# Redesigning a Minibinder for a Bacterial O-Acetyl-ADP-Ribose Deacetylase

An isoleucine projects from a helix of this bacterial O-acetyl-ADP-ribose deacetylase, offering a nonpolar knob to a binding partner. Nearby lie a strand with accessible backbone groups and a pair of tyrosines.

The target sequence: MIKIGNKTIEIKKGDITKEHSDAIVNPANSRLQHGGGAALAIVSAGGFEIQNDSNKLISIIGSVPVGKAIITYGHKLPAKFVIHTVGPVMGEGNENEKLKKAVTSVLNLAECYNLHSISIPAISSGIFGFPKDKCAEILLGTTIEFFKKKDTSLNKVVMCNFDEKTYNIFLEKSKKYLLK

The starting design, a helical minibinder of 94 residues: MKDEKEKKLVKRAKKSLSDIIKILKSYSGIDEEFIEAVQAFYDNIDDFDIEEIKEKIEDFMEYLKSKIKKSPPNSIINLILNVFNVIFDDFIDE

Backbone model:
Amino acid sequence: MIKIGNKTIEIKKGDITKEHSDAIVNPANSRLQHGGGAALAIVSAGGFEIQNDSNKLISIIGSVPVGKAIITYGHKLPAKFVIHTVGPVMGEGNENEKLKKAVTSVLNLAECYNLHSISIPAISSGIFGFPKDKCAEILLGTTIEFFKKKDTSLNKVVMCNFDEKTYNIFLEKSKKYLLK
Amino acid sequence: MKDEKEKKLVKRAKKSLSDIIKILKSYSGIDEEFIEAVQAFYDNIDDFDIEEIKEKIEDFMEYLKSKIKKSPPNSIINLILNVFNVIFDDFIDE
């Protein structure tokens, strides 16, 4: 557990759809078509209303750019909200900065909605191909930087990883922030 | 006054504003004064410079955030706030 004043970052192995945080993060595509992976799991657990809310937004704005985020209600999820963010696909260029921007957008939305806790998966690491170790570095580093710069309602971030390998990578990468 | 890039941003914002004004007028949970303010902004957006547009959008977002502080806001308020947030980000990223 990383602590920055009264704020915490927890690393957890678990199913993000069962998280009781105020919001969970969905690693979405730009069209918010939640058809596979974590996105499909979230809609399956939370209900089709999440896809309906996403479709209404896309009908107005067209798409969500890489590095941006939007928020929907969680409906049947234990979490109150879902924050959908679009991370980079490996090979498109500037992937590290784009992933940092996506995490920052998530954190800013959590603050906008006065959320106290969020649960975040490894963004861009699955079919988007982002290396898991660099993903962990960026997610942890960006969240710590955010907590250091802002007095915010957000006081708990959970890095929620489904698989053991990703969980252990996040634990290993977190060690340098425990020694600071 | 506006260059071609700024004109494209304003055109895109106008389309989104037109759509959300229709939603606002059909939804009874929003103050008429707010709906009138958004309508007036839409009607006159070509007369505002980029900084004035950003300030107006921030004002609308603050109103909507005040509604979200009351738990829980409905899907309509959330949709409209998402749209304003996307419009605002477009003007900042440019």
């Amino acid at each position: 557990m990383i602590k920055i004043g009264n704020k915490t970052i927890e690393i957890k192995k678990g199913d993000i759809t069962k998280e009781h945080s105020d919001a969970i993060v969905n690693p979405a595509n730009s069209r918010l078509q939640h058809g596979g992976g974590a996105a499909l799991a979230i809609v399956s657990a939370g209900g089709f209303e999440i896809q309906n809310d996403s479709n209404k937004l896309i009908s107005i704005i067209g798409s969500v750019p890489v590095g941006k985020a939007i928020i929907t209600y969680g409906h049947k999820l234990p979490a109150k909200f879902v924050i959908h963010t679009v991370g980079p696909v490996m090979g498109e260029g500037n992937e590290n900065e784009k992933l940092k921007k996506a995490v920052t957008s998530v954190l800013n939305l959590a603050e906008c909605y006065n959320l106290h806790s969020i649960s975040i998966p490894a963004i861009s690491s699955g079919i988007f191909g982002f290396p898991k170790d660099k993903c962990a570095e960026i997610l942890l580093g960006t969240t710590i930087e955010f907590f250091k710069k802002k007095d915010t309602s957000l006081n708990k971030v959970v890095m929620c990883n489904f698989d053991e390998k990703t969980y252990n990578i996040f634990l290993e990468k977190s060690k340098k922030y425990l020694l600071k | 006054m506006k260059d071609e890039k700024e004109k494209k941003l304003v055109k895109r914002a106008k389309k989104s504003l037109s759509d959300i004004i229709k939603i606002l007028k059909s939804y009874s949970g929003i103050d008429e004064e707010f709906i009138e303010a958004v309508q007036a902004f839409y009607d006159n957006i070509d007369d505002f410079d980029i900084e004035e547009i950003k300030e107006k959008i921030e004002d609308f977002m603050e109103y909507l955030k005040s509604k979200i502080k009351k738990s829980p806001p409905n899907s309509i308020i959330n949709l409209i706030l998402n749209v304003f947030n996307v419009i605002f980000d477009d003007f900042i990223d440019e």

The binder lays helix 4 across this site. Its L79, V83 and V86 cover a patch formed by target L57, I60 and I61, while its N78 and N82 hydrogen-bond to the backbone of target I71. Each variant is made from the best design so far, called the parent. All structures and binding outcomes here are computed, not measured.

## 1. L79Y and V83A

This pair is predicted to weaken binding greatly. In the parent, L79 rests against target K56, L57 and I60, and V83 against target I60 and I61. The variant has no reliable pose. Tyrosine may crowd the patch while alanine leaves a gap, but the effects cannot be separated.

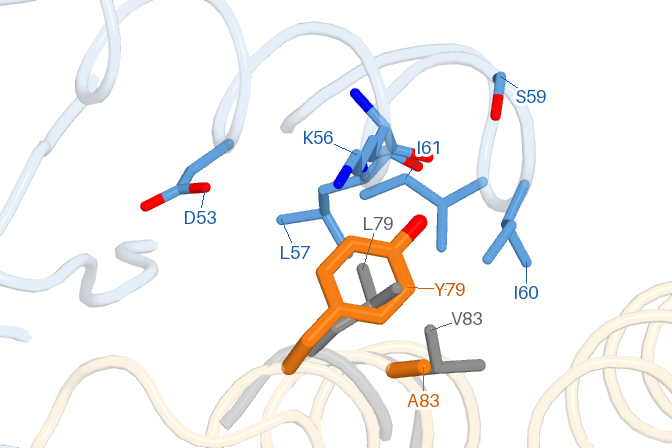
L79Y and V83A overlaid on the parent's pose near target K56, L57, I60 and I61, with old side chains gray, new ones orange and target residues blue. In every panel, a dashed line is a polar contact in that particular model; the text follows the consensus of the predictions, so the two can differ.

## 2. L24M and L81Y

These edits are computed to be favorable, and the variant becomes the parent. Binder position 24 has no lasting target contact with either side chain. Y81 keeps leucine's contact with target Y113 and adds target C112, so the broader ring plausibly contributes. Elsewhere, binder S16 gains a hydrogen bond to the backbone of target I60, while N78 loses its bond to target I71.

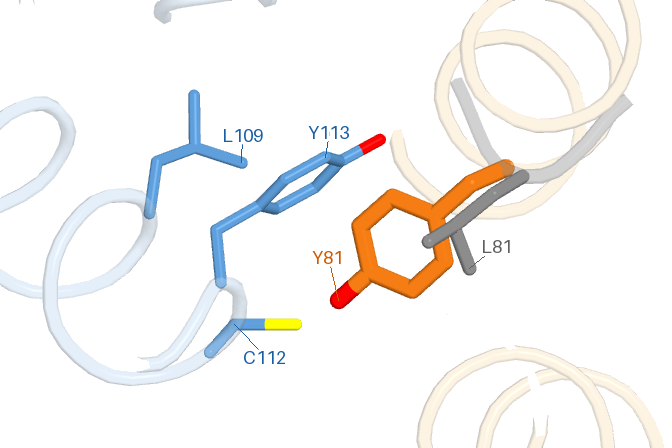
L81Y beside target L109, C112 and Y113.

## 3. L79K and N85D

The combination is computed to be strongly unfavorable. No dependable binding arrangement emerges. Lysine brings a charge to where L79 covers target L57 and I60, and burying it is probably costly. Binder N85 only grazes target A69, though the aspartate may share the blame.

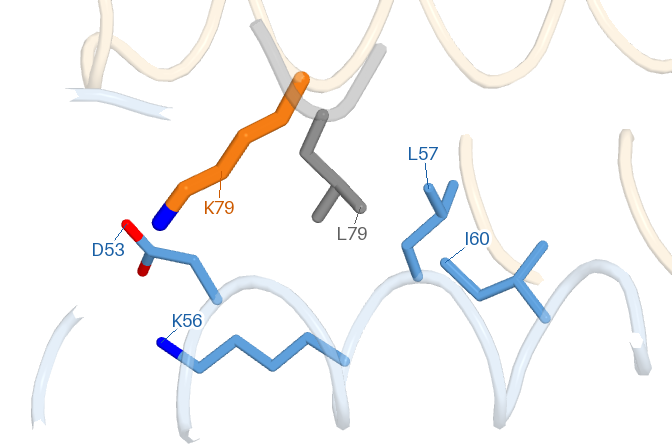
L79K overlaid on the parent's pose near target K56, L57 and I60.

## 4. I20V and L79F

Predicted binding weakens sharply with these edits. F79 still meets target K56, L57 and I60, but the binder shifts, and V20 loses isoleucine's contact with target I60. Binder N78 regains its bond to target I71 without rescuing the result. The patch may be sensitive to shape as well as hydrophobicity.

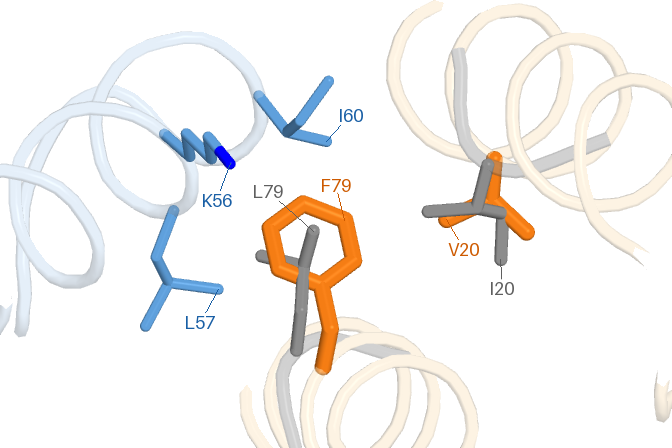
L79F and I20V with target K56, L57 and I60.

## 5. S16D and V86R

This variant is predicted to bind far more weakly, and its placement is uncertain. Aspartate cannot donate a hydrogen bond, as S16 may do to the backbone of target I60. Arginine puts a long, charged chain where V86 touches target I61. Either change could be disruptive.

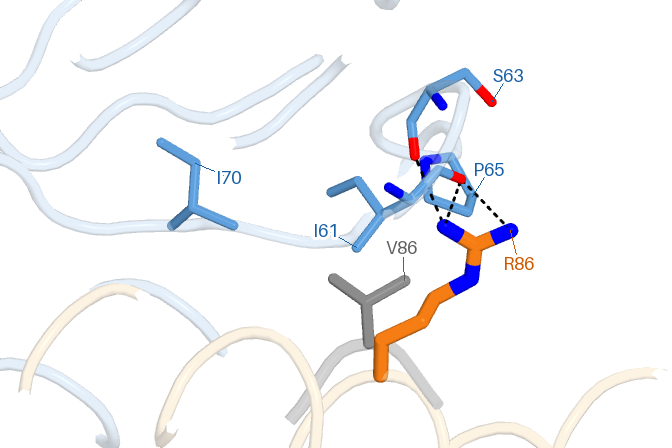
V86R near target I61, P65 and I70.

## 6. K69F

The edit is computed to be roughly neutral and is not kept. Binder K69 only brushes target C112, whereas F69 lies against target Y113 and N114. Meanwhile, binder N78 trades target Y113 for I71 and Y73, and Y81 loses target C112. The gains and losses may cancel.

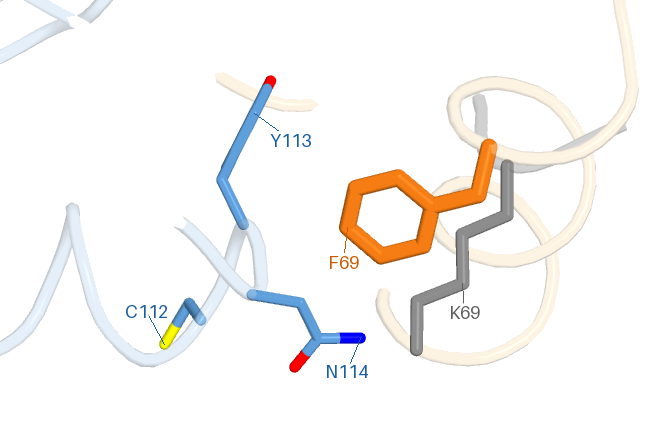
K69F near target C112, Y113 and N114, with the parent overlaid on the new pose.

## 7. N78W and N82Y

Together these edits are predicted to weaken binding severely. In the parent, N78 hydrogen-bonds to target Y113, and N82 bonds to the backbone of target I71 while nestling against target L57 and I70. The variant finds no convincing pose, perhaps because large rings cannot reproduce that close polar fit.

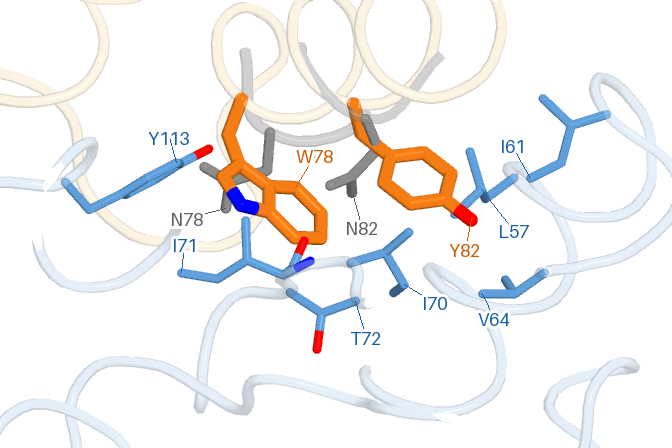
N78W and N82Y overlaid on the parent's pose near target L57, I70, I71 and Y113.

## 8. K15R and D19K

This pair is predicted to strengthen binding, and both edits carry forward. K19 retains aspartate's contact with target I60 and adds a hydrogen bond to the backbone of target S59. Lysine's long chain and terminal amine suit this double role. R15 makes no steady contact, so K19 is the likelier contributor, although it is not tested alone here.

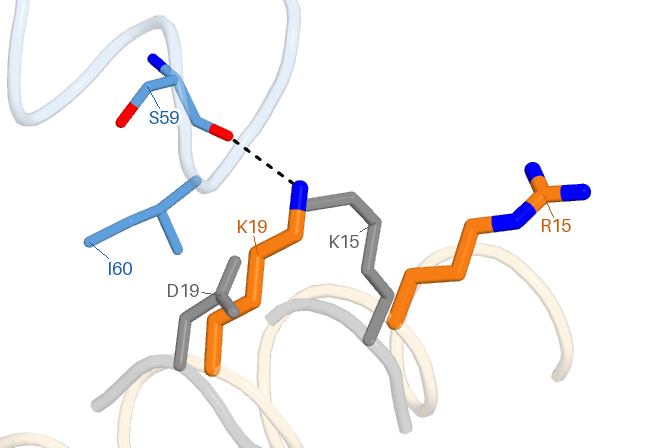
D19K and K15R with target S59 and I60.

## 9. V83Y and D90L

The computed effect is highly unfavorable, and the binder cannot be placed reliably. Compact V83 fits against target I60 and I61, where tyrosine may be too bulky. D90L also removes a charge at the fringe, near target P65 and K68.

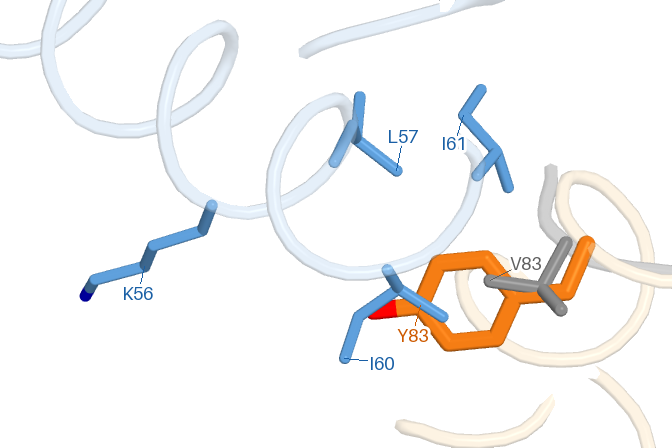
V83Y near target L57, I60 and I61.

## 10. S16W and V83Y

These edits are predicted to weaken binding drastically, again leaving no trustworthy pose. Tryptophan replaces a small serine that bonds to the backbone of target I60. V83Y is common to this variant and the previous one, which suggests crowding at binder position 83 without proving it.

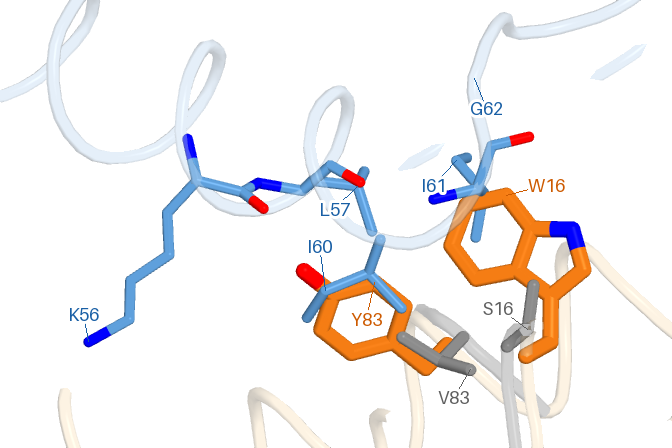
V83Y and S16W overlaid on the parent's pose near target L57, I60, I61 and G62.

## 11. K19N and D89E

This variant is computed to be unfavorable. The shorter N19 still touches target I60 but loses the bond to target S59. E89 stays against target K68 but lacks the backbone hydrogen bond that D89 makes to it. Either lost bond could account for the decline.

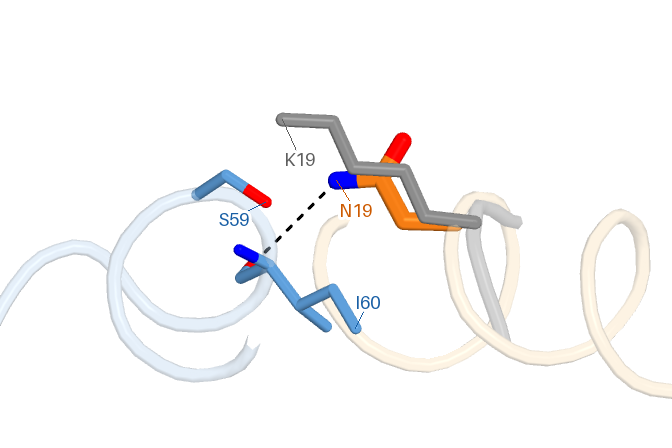
K19N beside target S59 and I60.

## 12. I68N

The edit is predicted to weaken binding. Binder I68 leans on the ring of target Y113, while N68 instead hydrogen-bonds to target Y73. A new bond need not repay lost nonpolar packing, since polar groups must give up water to form it.

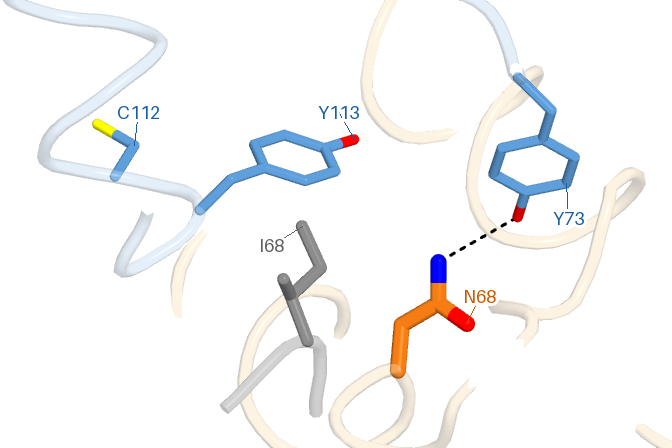
I68N with target Y73, C112 and Y113.

## 13. V83E

On its own, this edit is computed to be very unfavorable. With glutamate replacing the valine that meets target I60 and I61, no credible pose remains. The isoleucines offer nothing to stabilize a carboxylate, so position 83 appears to need a nonpolar side chain, probably a compact one given the tyrosine variants.

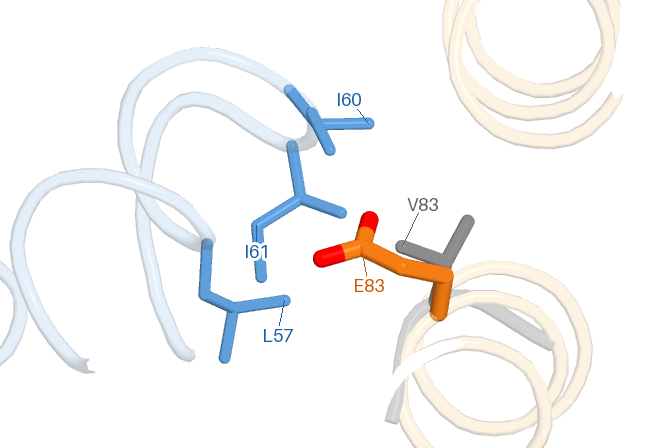
V83E overlaid on the parent's pose near target L57, I60 and I61.

## 14. Y81A

This truncation is predicted to weaken binding. In the current parent, Y81 spans target L109, C112 and Y113, whereas alanine scarcely reaches the last of these. The single edit supports the idea that the ring supplies useful packing.

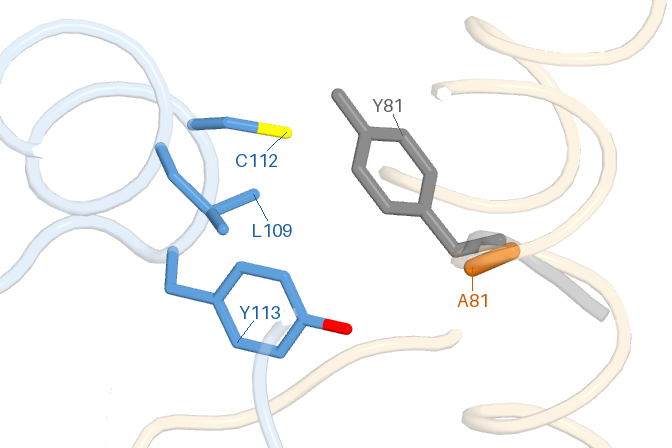
Y81A near target L109, C112 and Y113.

## 15. N78I

The substitution is computed to be favorable and joins the parent. Binder N78 hydrogen-bonds to target Y113, while I78 sits against target I71 and Y73. The backbone of binder P73 also gains a hydrogen bond to target Y73. These largely nonpolar surroundings seem to suit a branched hydrocarbon better than an amide.

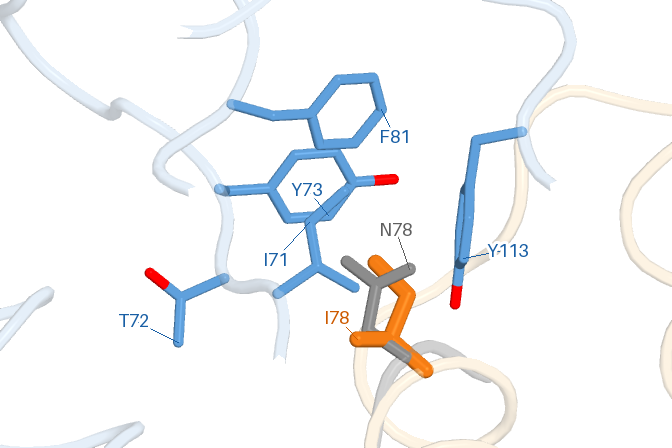
N78I among target I71, Y73, F81 and Y113.

## 16. I23E and K69Q

The two edits are predicted to strengthen binding and are retained. Binder position 23 exchanges contact with target I60 for a salt bridge to target K56, and binder I20 now meets target I60. Q69 keeps lysine's contact with target N114 and adds hydrogen bonds to it and to the backbone of target C112. Both new side chains find polar partners, so either may contribute.

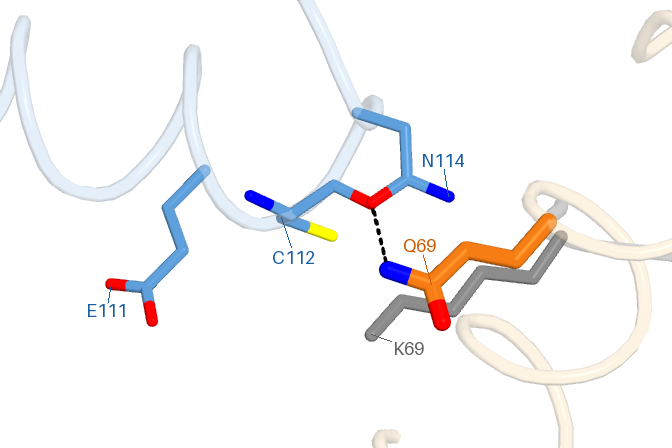
K69Q with target E111, C112 and N114.

## 17. Y42H and D47N

Predicted binding is essentially unchanged, so the parent stands. Both positions lie in binder helix 2 and make no persistent target contact before or after. Binder N85 gains a hydrogen bond to the backbone of target A69, without evident benefit.

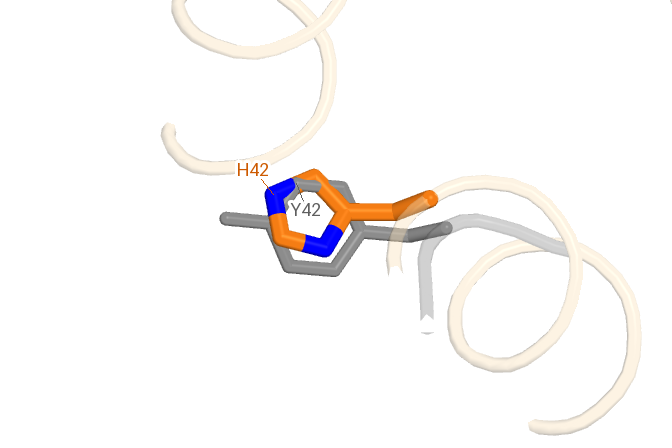
Y42H, with no target residue close enough to be drawn.

## What the target wants from a binder

The best design is variant 16, which carries K15R, D19K, I23E, L24M, K69Q, N78I and L81Y. It is predicted to bind far better than the starting design.

Its sequence: MKDEKEKKLVKRAKRSLSKIIKEMKSYSGIDEEFIEAVQAFYDNIDDFDIEEIKEKIEDFMEYLKSKIQKSPPNSIIILIYNVFNVIFDDFIDE

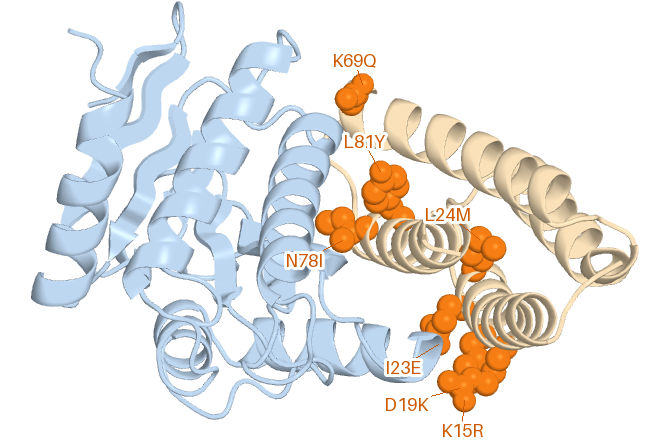
The final complex, with the target pale blue, the binder pale orange and side chains that differ from the start as orange spheres.

The predictions favor a core of aliphatic side chains on binder helix 4: L79, V83 and V86 over target L57, I60 and I61, and I78 against target I71 and Y73. Among them, binder N82 supplies a small amide that bonds to the target strand. Binder I68 and the aromatic Y81 extend the packing to the target helix bearing L109, C112 and Y113.

Around this core, the predictions favor polar side chains long enough to reach a partner: K19 for the backbone of target S59, E23 for target K56, and Q69 for target C112 and N114. They disfavor a negative charge at binder position 83 and the loss of packing at 68 or 81. Charges or large rings at binder positions 16, 79, 82, 83 and 86 also look risky where tried, although that evidence comes mostly from paired edits.